# Fitting a nanobody to pyridoxamine 5'-phosphate oxidase

How does a binder cover a surface where oily and charged groups sit side by side? Burying hydrocarbon is usually rewarding, but burying a charge strips away water that must be replaced by well-placed polar partners. This site on pyridoxamine 5'-phosphate oxidase from Nocardioides poses both problems, with hydrophobic strand residues beside an acidic helix and a loop of mixed charge.

Target sequence: MSIPVEIADLAAALEDFGAGYLLTVSTSAGVKAVTVEPTLEGGTLLVRAPGRGTLANLAAHEAVTVLFPPREPRGHTLLVDGTATACGDTGEDVRVEPTGAVLHRPADHADGPPAPGAGGCGHDCTPVT

Starting nanobody: QVQLQESGGGLVQPGGSLRLSCAASGSGGFFIEMGWYRQAPGKQRELVAAISFEGGTNYADSVKGRFTISRDNAKNTVYLQMNSLKPEDTAVYYCTARRASREGPYWGQGTQVTVSS

Co-folded model of the target and the binder:
Amino acid sequence: MSIPVEIADLAAALEDFGAGYLLTVSTSAGVKAVTVEPTLEGGTLLVRAPGRGTLANLAAHEAVTVLFPPREPRGHTLLVDGTATACGDTGEDVRVEPTGAVLHRPADHADGPPAPGAGGCGHDCTPVT
Amino acid sequence: QVQLQESGGGLVQPGGSLRLSCAASGSGGFFIEMGWYRQAPGKQRELVAAISFEGGTNYADSVKGRFTISRDNAKNTVYLQMNSLKPEDTAVYYCTARRASREGPYWGQGTQVTVSS
């Protein structure tokens, strides 16, 4: 299941996430993933020093995804697609210009609205006693 | 911390209308789903209507065609327009909201709706 996230809403969506992964593609179609803690600045994501292998991939292919895994089991993943360029004083950093974003989870992870205060233990037991 | 504030409840005659509102405060977070539950005396709390961030809706069968859920994403506010009200709609109506992180769901304190002549 995917929920579109407008770029204007990205700051709000990111409040539910922590560290993520920057995914880049090599000329041999290999995917490289590195752990990142990007900051949102002026509608772009700043990634500090993701490493030389990532920078080499970006020199060949600018398309990227930043993946933020859920903080809790069965939560949503935030996927931010964009284009990336090197930045910083020595070109060691990366700035991602987002082009699209979605919240995603497998359909069998969706629990739906909270159950009405049903008796007995359930997955989403509410404090109704 | 997220707080949900309901308003718009009250006493109305059968066939009347009410509009409930619920605003989220204390966080500018992204609520993937907002909705309304109700609980009548001696009954379990039941779903009335839910609306996703992109506008997808789900209604209990008992309210379809009479109730309309909507939301204003910029204000983190959800609304329930209740038309053709019946005595069986008498309940405390609770606002709920869910974030992507599965923290919550969050619940309001409830607003009383009474349908009586």
């Amino acid at each position: 299941m995917s929920i579109p996230v407008e770029i204007a809403d990205l700051a709000a969506a990111l409040e539910d996430f922590g560290a993520g992964y920057l995914l880049t593609v090599s000329t041999s179609a290999g995917v490289k993933a590195v752990t990142v803690e990007p900051t949102l600045e002026g509608g772009t994501l700043l990634v500090r020093a993701p490493g030389r292998g990532t920078l080499a991939n970006l020199a060949a292919h600018e398309a990227v995804t930043v993946l933020f895994p859920p903080r809790e089991p069965r939560g949503h993943t935030l996927l931010v697609d964009g284009t990336a360029t090197a930045c910083g004083d020595t070109g060691e950093d990366v700035r991602v210009e987002p082009t699209g974003a979605v919240l995603h989870r497998p359909a069998d992870h969706a629990d739906g609205p909270p159950a009405p205060g049903a008796g007995g233990c359930g997955h989403d037991c509410t404090p109704v006693t | 911390q997220v707080q949900l504030q309901e308003s718009g409840g009250g006493l109305v005659q059968p066939g009347g209308s009410l509009r409930l509102s619920c605003a989220a405060s204390g966080s500018g977070g992204f609520f993937i789903e907002m909705g309304w539950y109700r609980q009548a005396p001696g009954k379990q709390r039941e779903l009335v209507a839910a609306i996703s961030f992109e506008g997808g809706t789900n209604y209990a069968d008992s309210v379809k065609g009479r109730f309309t859920i909507s939301r204003d994403n910029a204000k983190n506010t959800v609304y329930l327009q209740m038309n053709s009200l019946k005595p069986e709609d008498t309940a405390v109506y609770y606002c709920t909201a869910r974030r992507a992180s599965r923290e919550g769901p969050y619940w309001g304190q409830g607003t009383q709706v009474t349908v009586s002549s």

Every structure and outcome here comes from computation, not experiment. Numbering runs sequentially along each chain, with no antibody scheme.

In the starting model, the binder's first recognition loop, CDR1, sets F30 against target V5, D9, A12, A13 and L103, and I32 against target I3. In CDR3, R99 forms salt bridges with target E15 and D16, the A100 backbone hydrogen-bonds to target D16 and H76, and S101 rests on D16. Binder E33, P105 and several framework residues meet target P113, P114 and P116 between them.

Each variant is built on the running best, initially the starting nanobody, and compared with it.

## Variant 1: E54L

Q: What happens when CDR2 trades a glutamate for leucine?

A: E54L ranks far worse. Binder E54 only grazes target I3 and P4, and the variant has no reliable pose. Leucine might seem a natural partner for these nonpolar residues, and such light contacts do not explain so large a loss.

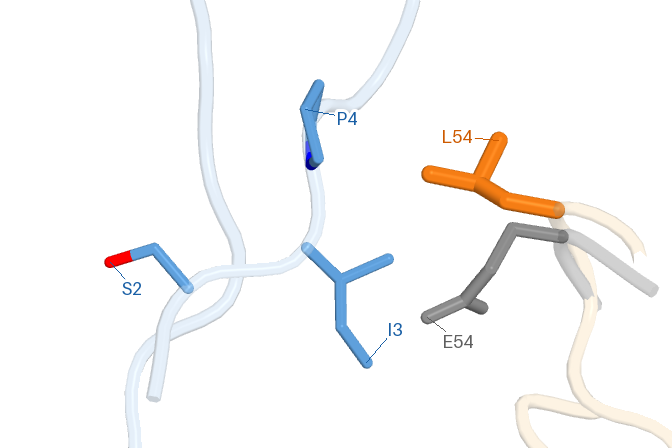
E54L near target S2, I3 and P4, with the old side chain in gray, the new one in orange and target residues in blue. These views use one predicted model apiece and draw its polar contacts as dashes; a bond that most other predictions lack is treated as absent in the text.

## Variant 2: F30I

Q: How does isoleucine compare with phenylalanine in CDR1?

A: F30I comes out behind in the prediction. The binder's ring spans target V5, D9, A12, A13 and L103, whereas the isoleucine variant cannot be placed with confidence. A smaller, branched side chain probably covers this largely nonpolar patch less well.

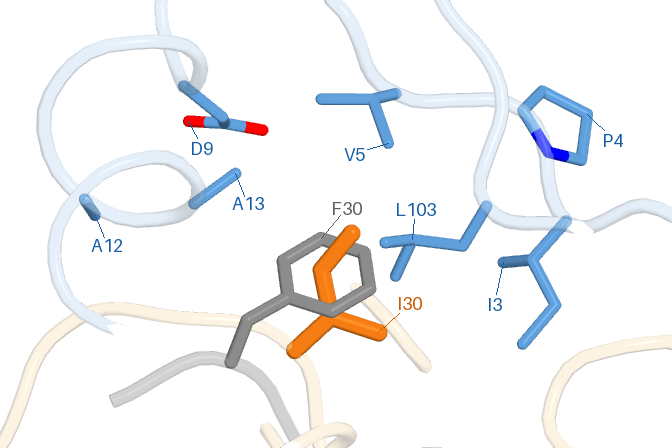
F30I among target residues including V5, D9, A12, A13 and L103.

## Variant 3: E103R

Q: What does reversing a negative charge in CDR3 do?

A: E103R is computed to be unfavorable. Binder E103 makes only glancing contact with target E72. Arginine could in principle pair with that acid, but no dependable pose emerges to show such a pairing or explain the setback.

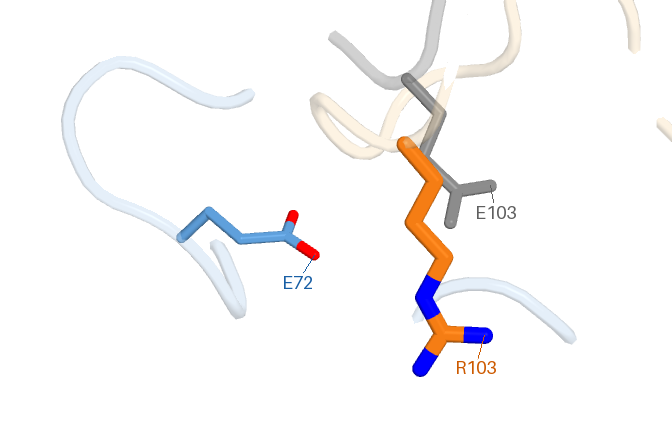
E103R beside target E72.

## Variant 4: G29K

Q: How does lysine fare in place of a CDR1 glycine?

A: G29K is predicted to diminish binding. Binder G29 brushes target A12 and E15, and the variant's placement is uncertain. Although lysine complements the nearby acid, the loop may prefer glycine's small size or backbone freedom.

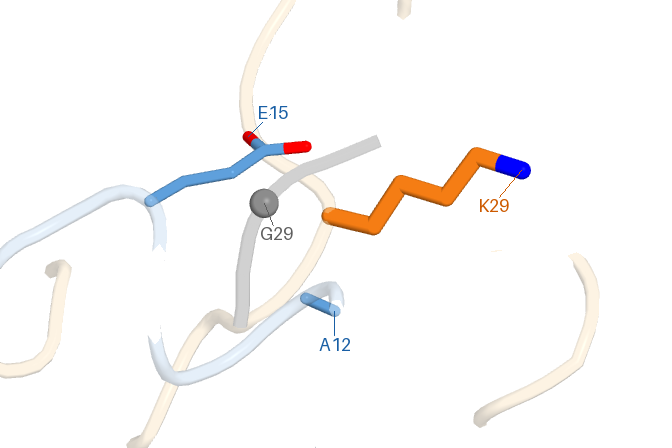
G29K laid onto the earlier design's pose, near target A12 and E15.

## Variant 5: R98N/R99G/S101Q

Q: What if CDR3 exchanges two arginines for neutral residues and a serine for glutamine?

A: R98N/R99G/S101Q falls far behind in the prediction. Beforehand, binder R98 skims target G112 and P114, R99 pairs with target E15 and D16, and S101 leans on D16. The variant yields no trustworthy pose. Lost salt bridges, added flexibility and extra bulk at 101 are all possible causes that this combination cannot separate.

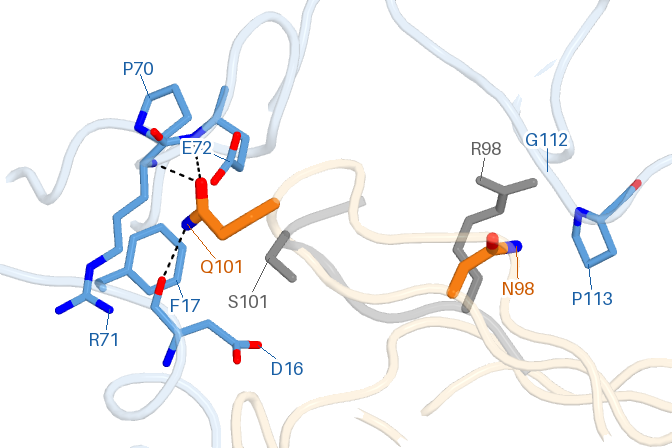
S101Q and R98N with target residues including D16, F17, R71 and G112.

## Variant 6: I32V/E54L/N58D

Q: What comes of pairing a shorter CDR1 side chain with two CDR2 changes?

A: I32V/E54L/N58D ranks worse. In the running best, binder I32 sits against target I3, E54 lightly meets I3 and P4, and N58 has no lasting contact. The new arrangement is unresolved. E54L is a plausible contributor, given its result alone.

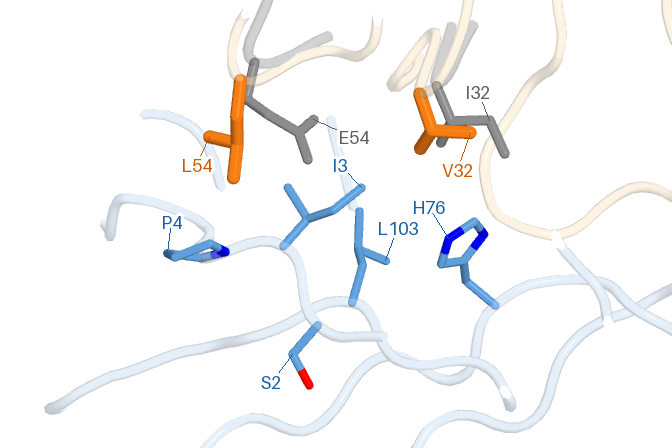
E54L and I32V with target S2, I3, P4, H76 and L103.

## Variant 7: S27I/S101D/R102E

Q: How do an isoleucine in CDR1 and two acids in CDR3 perform together?

A: S27I/S101D/R102E is computed to be strongly unfavorable. Binder S101 originally contacts target D16, while S27 just reaches target E15 and R102 skirts target E72 and P73. No convincing pose remains. Repulsion between the new acids and the target's is a reasonable guess.

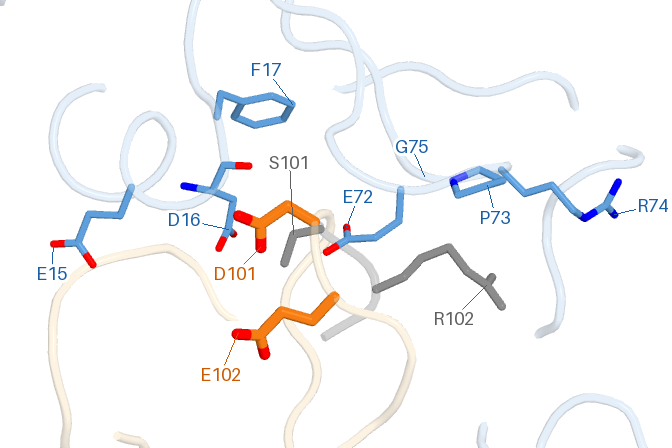
S101D and R102E laid onto the earlier design's pose, near target residues including E15, D16, E72 and P73.

## Variant 8: R99L

Q: What happens when leucine replaces the salt-bridging arginine of CDR3?

A: R99L ranks better and becomes the running best. Leucine gives up the salt bridges to target E15 and D16 but still lies against D16. The pose shifts: binder F53 meets target D9, and the S101 backbone gains hydrogen bonds to target D16 and the R71 backbone.

Exposed salt bridges often contribute little, because water already solvates both partners well. Here the benefit may come from how the neighboring residues settle.

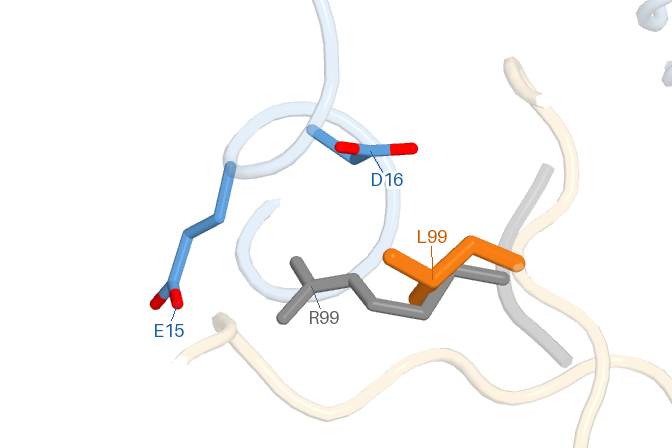
R99L beside target E15 and D16.

## Variant 9: I32V

Q: What does shortening this CDR1 side chain do by itself?

A: I32V leaves the ranking about level and is not kept. Binder I32 now only brushes target I3, H76 and L103, while valine settles against I3 in a shifted pose. The binder also loses the S101 backbone bond to target D16 and the W107 contact with target A115, so gains and losses may cancel.

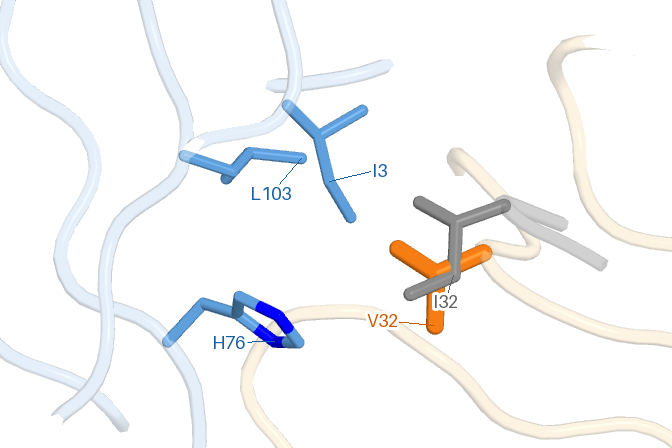
I32V with target I3, H76 and L103.

## Variant 10: G28K

Q: How does lysine fare at glycine 28 of CDR1?

A: G28K is predicted to diminish binding sharply. Binder G28 scarcely reaches target E15, and the lysine variant finds no reliable placement. Losing glycine could disturb the loop in this design, but the contacts do not establish a cause.

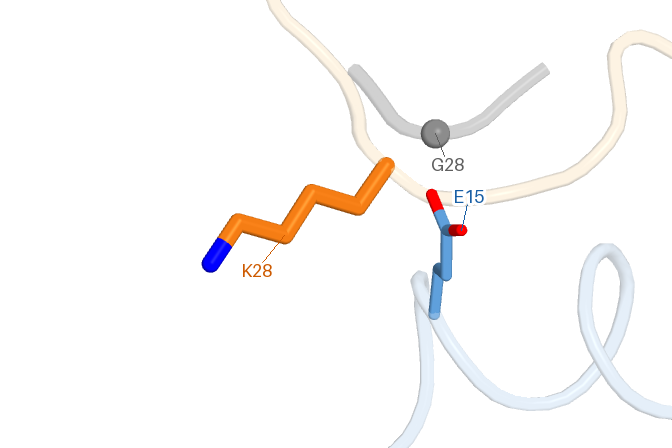
G28K laid onto the earlier design's pose, beside target E15.

## Variant 11: S101N

Q: What if an amide replaces the serine hydroxyl in CDR3?

A: S101N ranks far worse. Binder S101 is by now closely surrounded: it hydrogen-bonds to the side chain and backbone of target D16, nestles against F17, P70 and R71, and makes backbone bonds with R71 and E72. With asparagine, the pose becomes uncertain. The amide can form hydrogen bonds too, but is probably too large to reproduce this geometry.

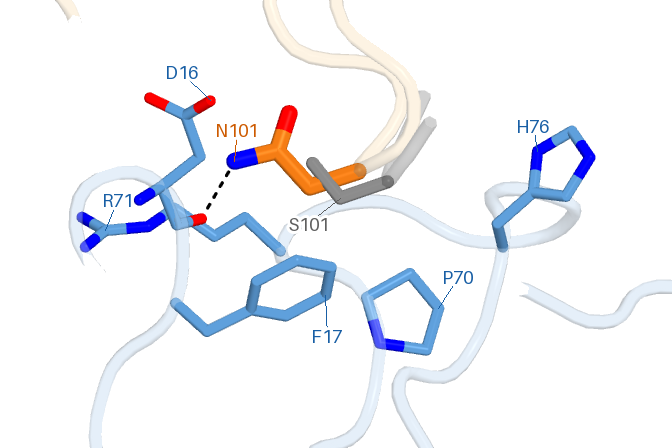
S101N among target D16, F17, P70, R71 and H76.

## Variant 12: Y106L

Q: What does swapping tyrosine for leucine at the end of CDR3 do?

A: Y106L is roughly neutral in the prediction, so the running best stands. Neither side chain holds a steady contact with the target. As the pose shifts, the binder's G28 backbone gains a hydrogen bond to target E15 and F30 loses contact with target A12, apparently an even trade.

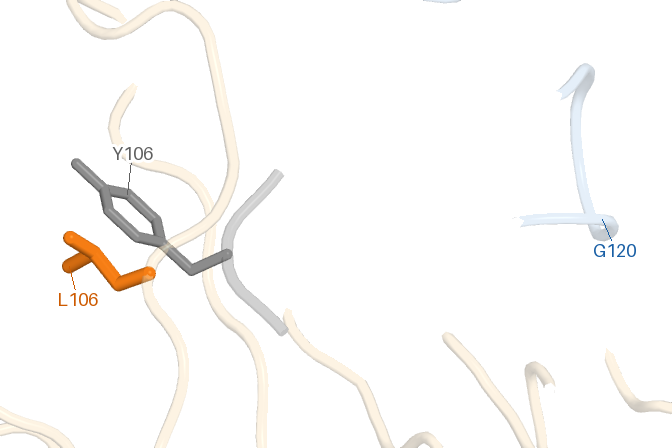
Y106L with target G120.

## Variant 13: S101D

Q: How does aspartate at 101 behave as a lone change?

A: S101D comes out far behind in the prediction. The serine's network with target D16, R71 and E72 gives way to a complex that cannot be modelled confidently. Aspartate would bring negative charge close to two acids, but neutral asparagine also fares badly, so size and hydrogen-bond geometry probably matter as well.

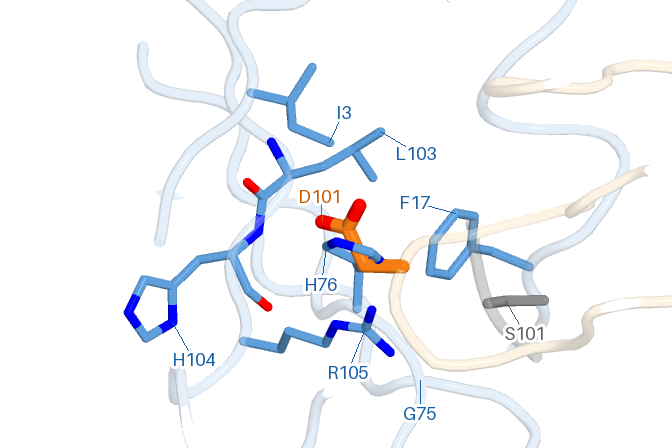
S101D laid onto the earlier design's pose, with target residues including F17, G75, H76 and L103.

## Variant 14: G28K/R98L/G104S

Q: What happens when lysine 28 is combined with a leucine and a serine in CDR3?

A: G28K/R98L/G104S is predicted to boost binding, and all three changes join R99L in the running best. Binder R98 had been close to the like-charged target R105, whereas L98 has no persistent contact. Binder K28 only grazes target A12 and E15, and S104, like the glycine before it, hardly meets target E72.

In the shifted pose, binder F30 gains a backbone-to-backbone hydrogen bond with target A12, and binder E103 bonds to the backbone of target R74. Binder S101 loses its packing and its own backbone's bond to target D16, and W107 leaves target A115. Relief of charge repulsion may help, but no change can be credited separately. G28K alone ranks far worse, so its context clearly matters.

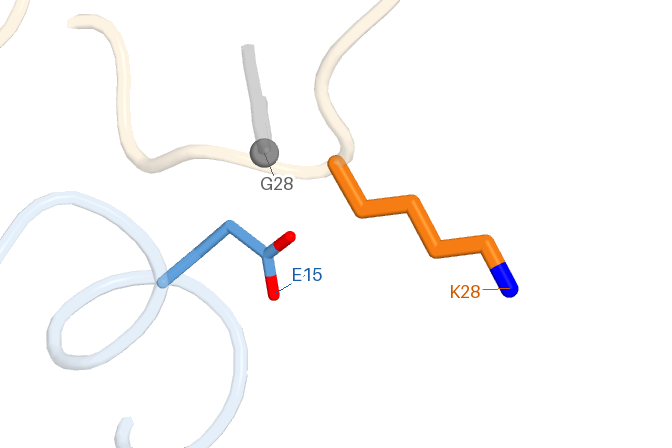
G28K beside target E15.

## Variant 15: I32F/F53M/S101D

Q: What comes of making one change in each CDR?

A: I32F/F53M/S101D ranks far worse. All three binder positions have partners in the running best: I32 has target I3, F53 has D9, and S101 has D16, F17 and the loop from P70 to E72. No credible pose shows what replaces these contacts. S101D is the leading suspect from its earlier solo result, though the other changes may contribute.

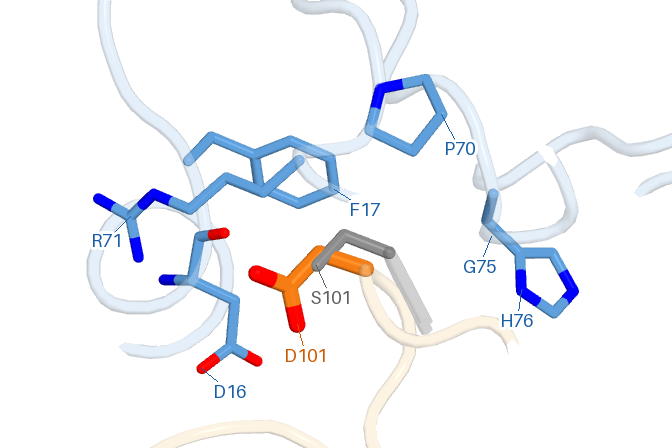
S101D among target D16, F17, P70, R71, G75 and H76.

## Variant 16: G29I/L99H/S104E

Q: How does the design respond to isoleucine in CDR1 with histidine and glutamate in CDR3?

A: G29I/L99H/S104E is computed to be highly unfavorable. Binder H99 keeps the contact with target D16 and adds a hydrogen bond, I29 has no stable partner, and E104 stays at the fringe of target E72. The pose moves, bringing binder S101 and R102 against D16, while F30 loses its contact with target D9 and its backbone bond to A12. Loosening F30 may outweigh the gains around D16.

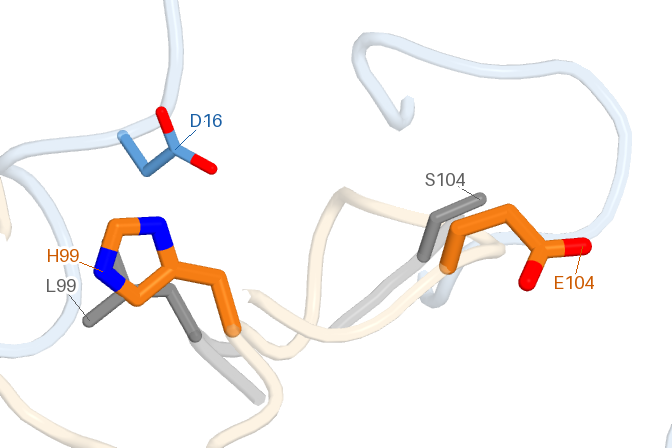
S104E and L99H near target D16, with the old binder laid onto the new pose.

## Variant 17: G29Q/R102K/P105L

Q: What about glutamine in CDR1 with lysine and leucine in CDR3?

A: The prediction puts G29Q/R102K/P105L far behind. Binder R102 forms salt bridges with target D16 and E72 and lies against R71 despite their shared charge. Lysine, lacking arginine's broad hydrogen-bonding head, keeps only the packing with E72. Binder position 105 has no steady contact either way.

Binder Q29 gains a hydrogen bond to target D16, and S104 bonds to E72, but F30 loses its backbone bond to target A12 and I32 leaves target I3. Both the lost salt bridges and the loosened CDR1 could be responsible.

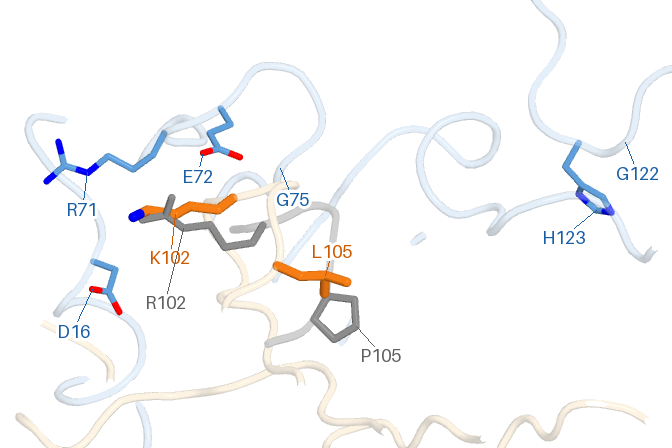
R102K and P105L with target residues including D16, R71 and E72.

## Variant 18: L99A

Q: What does trimming leucine 99 to alanine do?

A: L99A ranks worse. Leucine rests against target D16, which alanine hardly reaches. The backbones of binder A100 and S101 gain hydrogen bonds to D16, and S101 packs against it, but binder I32 loses target I3. Leucine's bulk seems to help seat the binder in a way the added bonds do not replace.

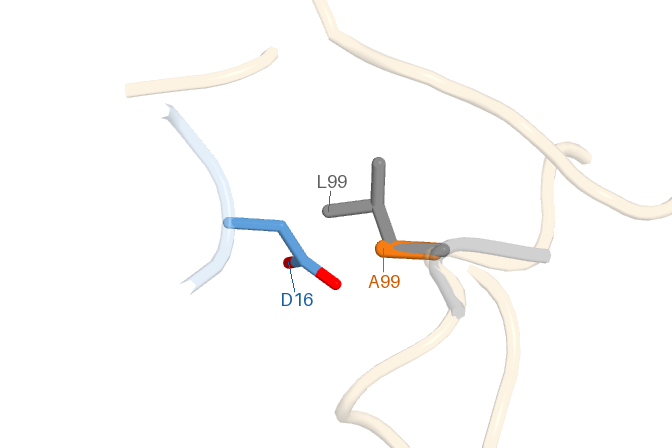
L99A beside target D16.

## The resulting design: G28K/R98L/R99L/G104S

Variant 14 is the overall best. It ranks far better than the starting nanobody, and its predicted interface is moderately confident.

Final sequence: QVQLQESGGGLVQPGGSLRLSCAASGSKGFFIEMGWYRQAPGKQRELVAAISFEGGTNYADSVKGRFTISRDNAKNTVYLQMNSLKPEDTAVYYCTALLASRESPYWGQGTQVTVSS

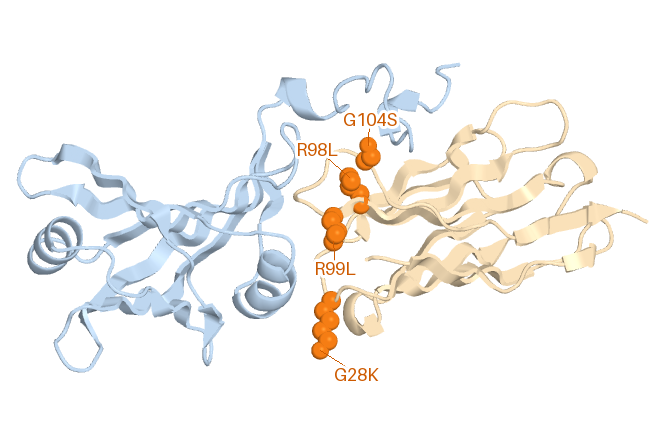
The whole final complex, with the target in pale blue, the binder in pale orange and side chains that differ from the start as orange spheres.

## What this target wants from a binder

On the nonpolar patch, the predictions favor phenylalanine over isoleucine at binder position 30, covering target V5, A12, A13 and L103, with its backbone bonded to A12. Binder I32 and F53 add contacts with target I3 and D9, and valine does about as well at 32 where it is tried alone.

On the polar side, binder residues 99 to 103 carry the modelled interface. Leucine at 99 ranks above both arginine and alanine. A100 bonds through its backbone to target H76, and a small serine at 101 fits among target D16, F17, P70 and R71. Binder R102 bridges target D16 and E72, although its contribution is never isolated, and binder E103 bonds to the backbone of target R74. K28, L98 and S104 are supported only as a set.

The predictions argue most consistently against larger or acidic side chains at binder position 101. They also disfavor leucine at 54, arginine at 103 and every tested variant that replaces G29. Adding a lone positive charge near a target acid does not pay off here, and extra hydrogen bonds bring no predicted advantage in the variants that also lose CDR1 contacts.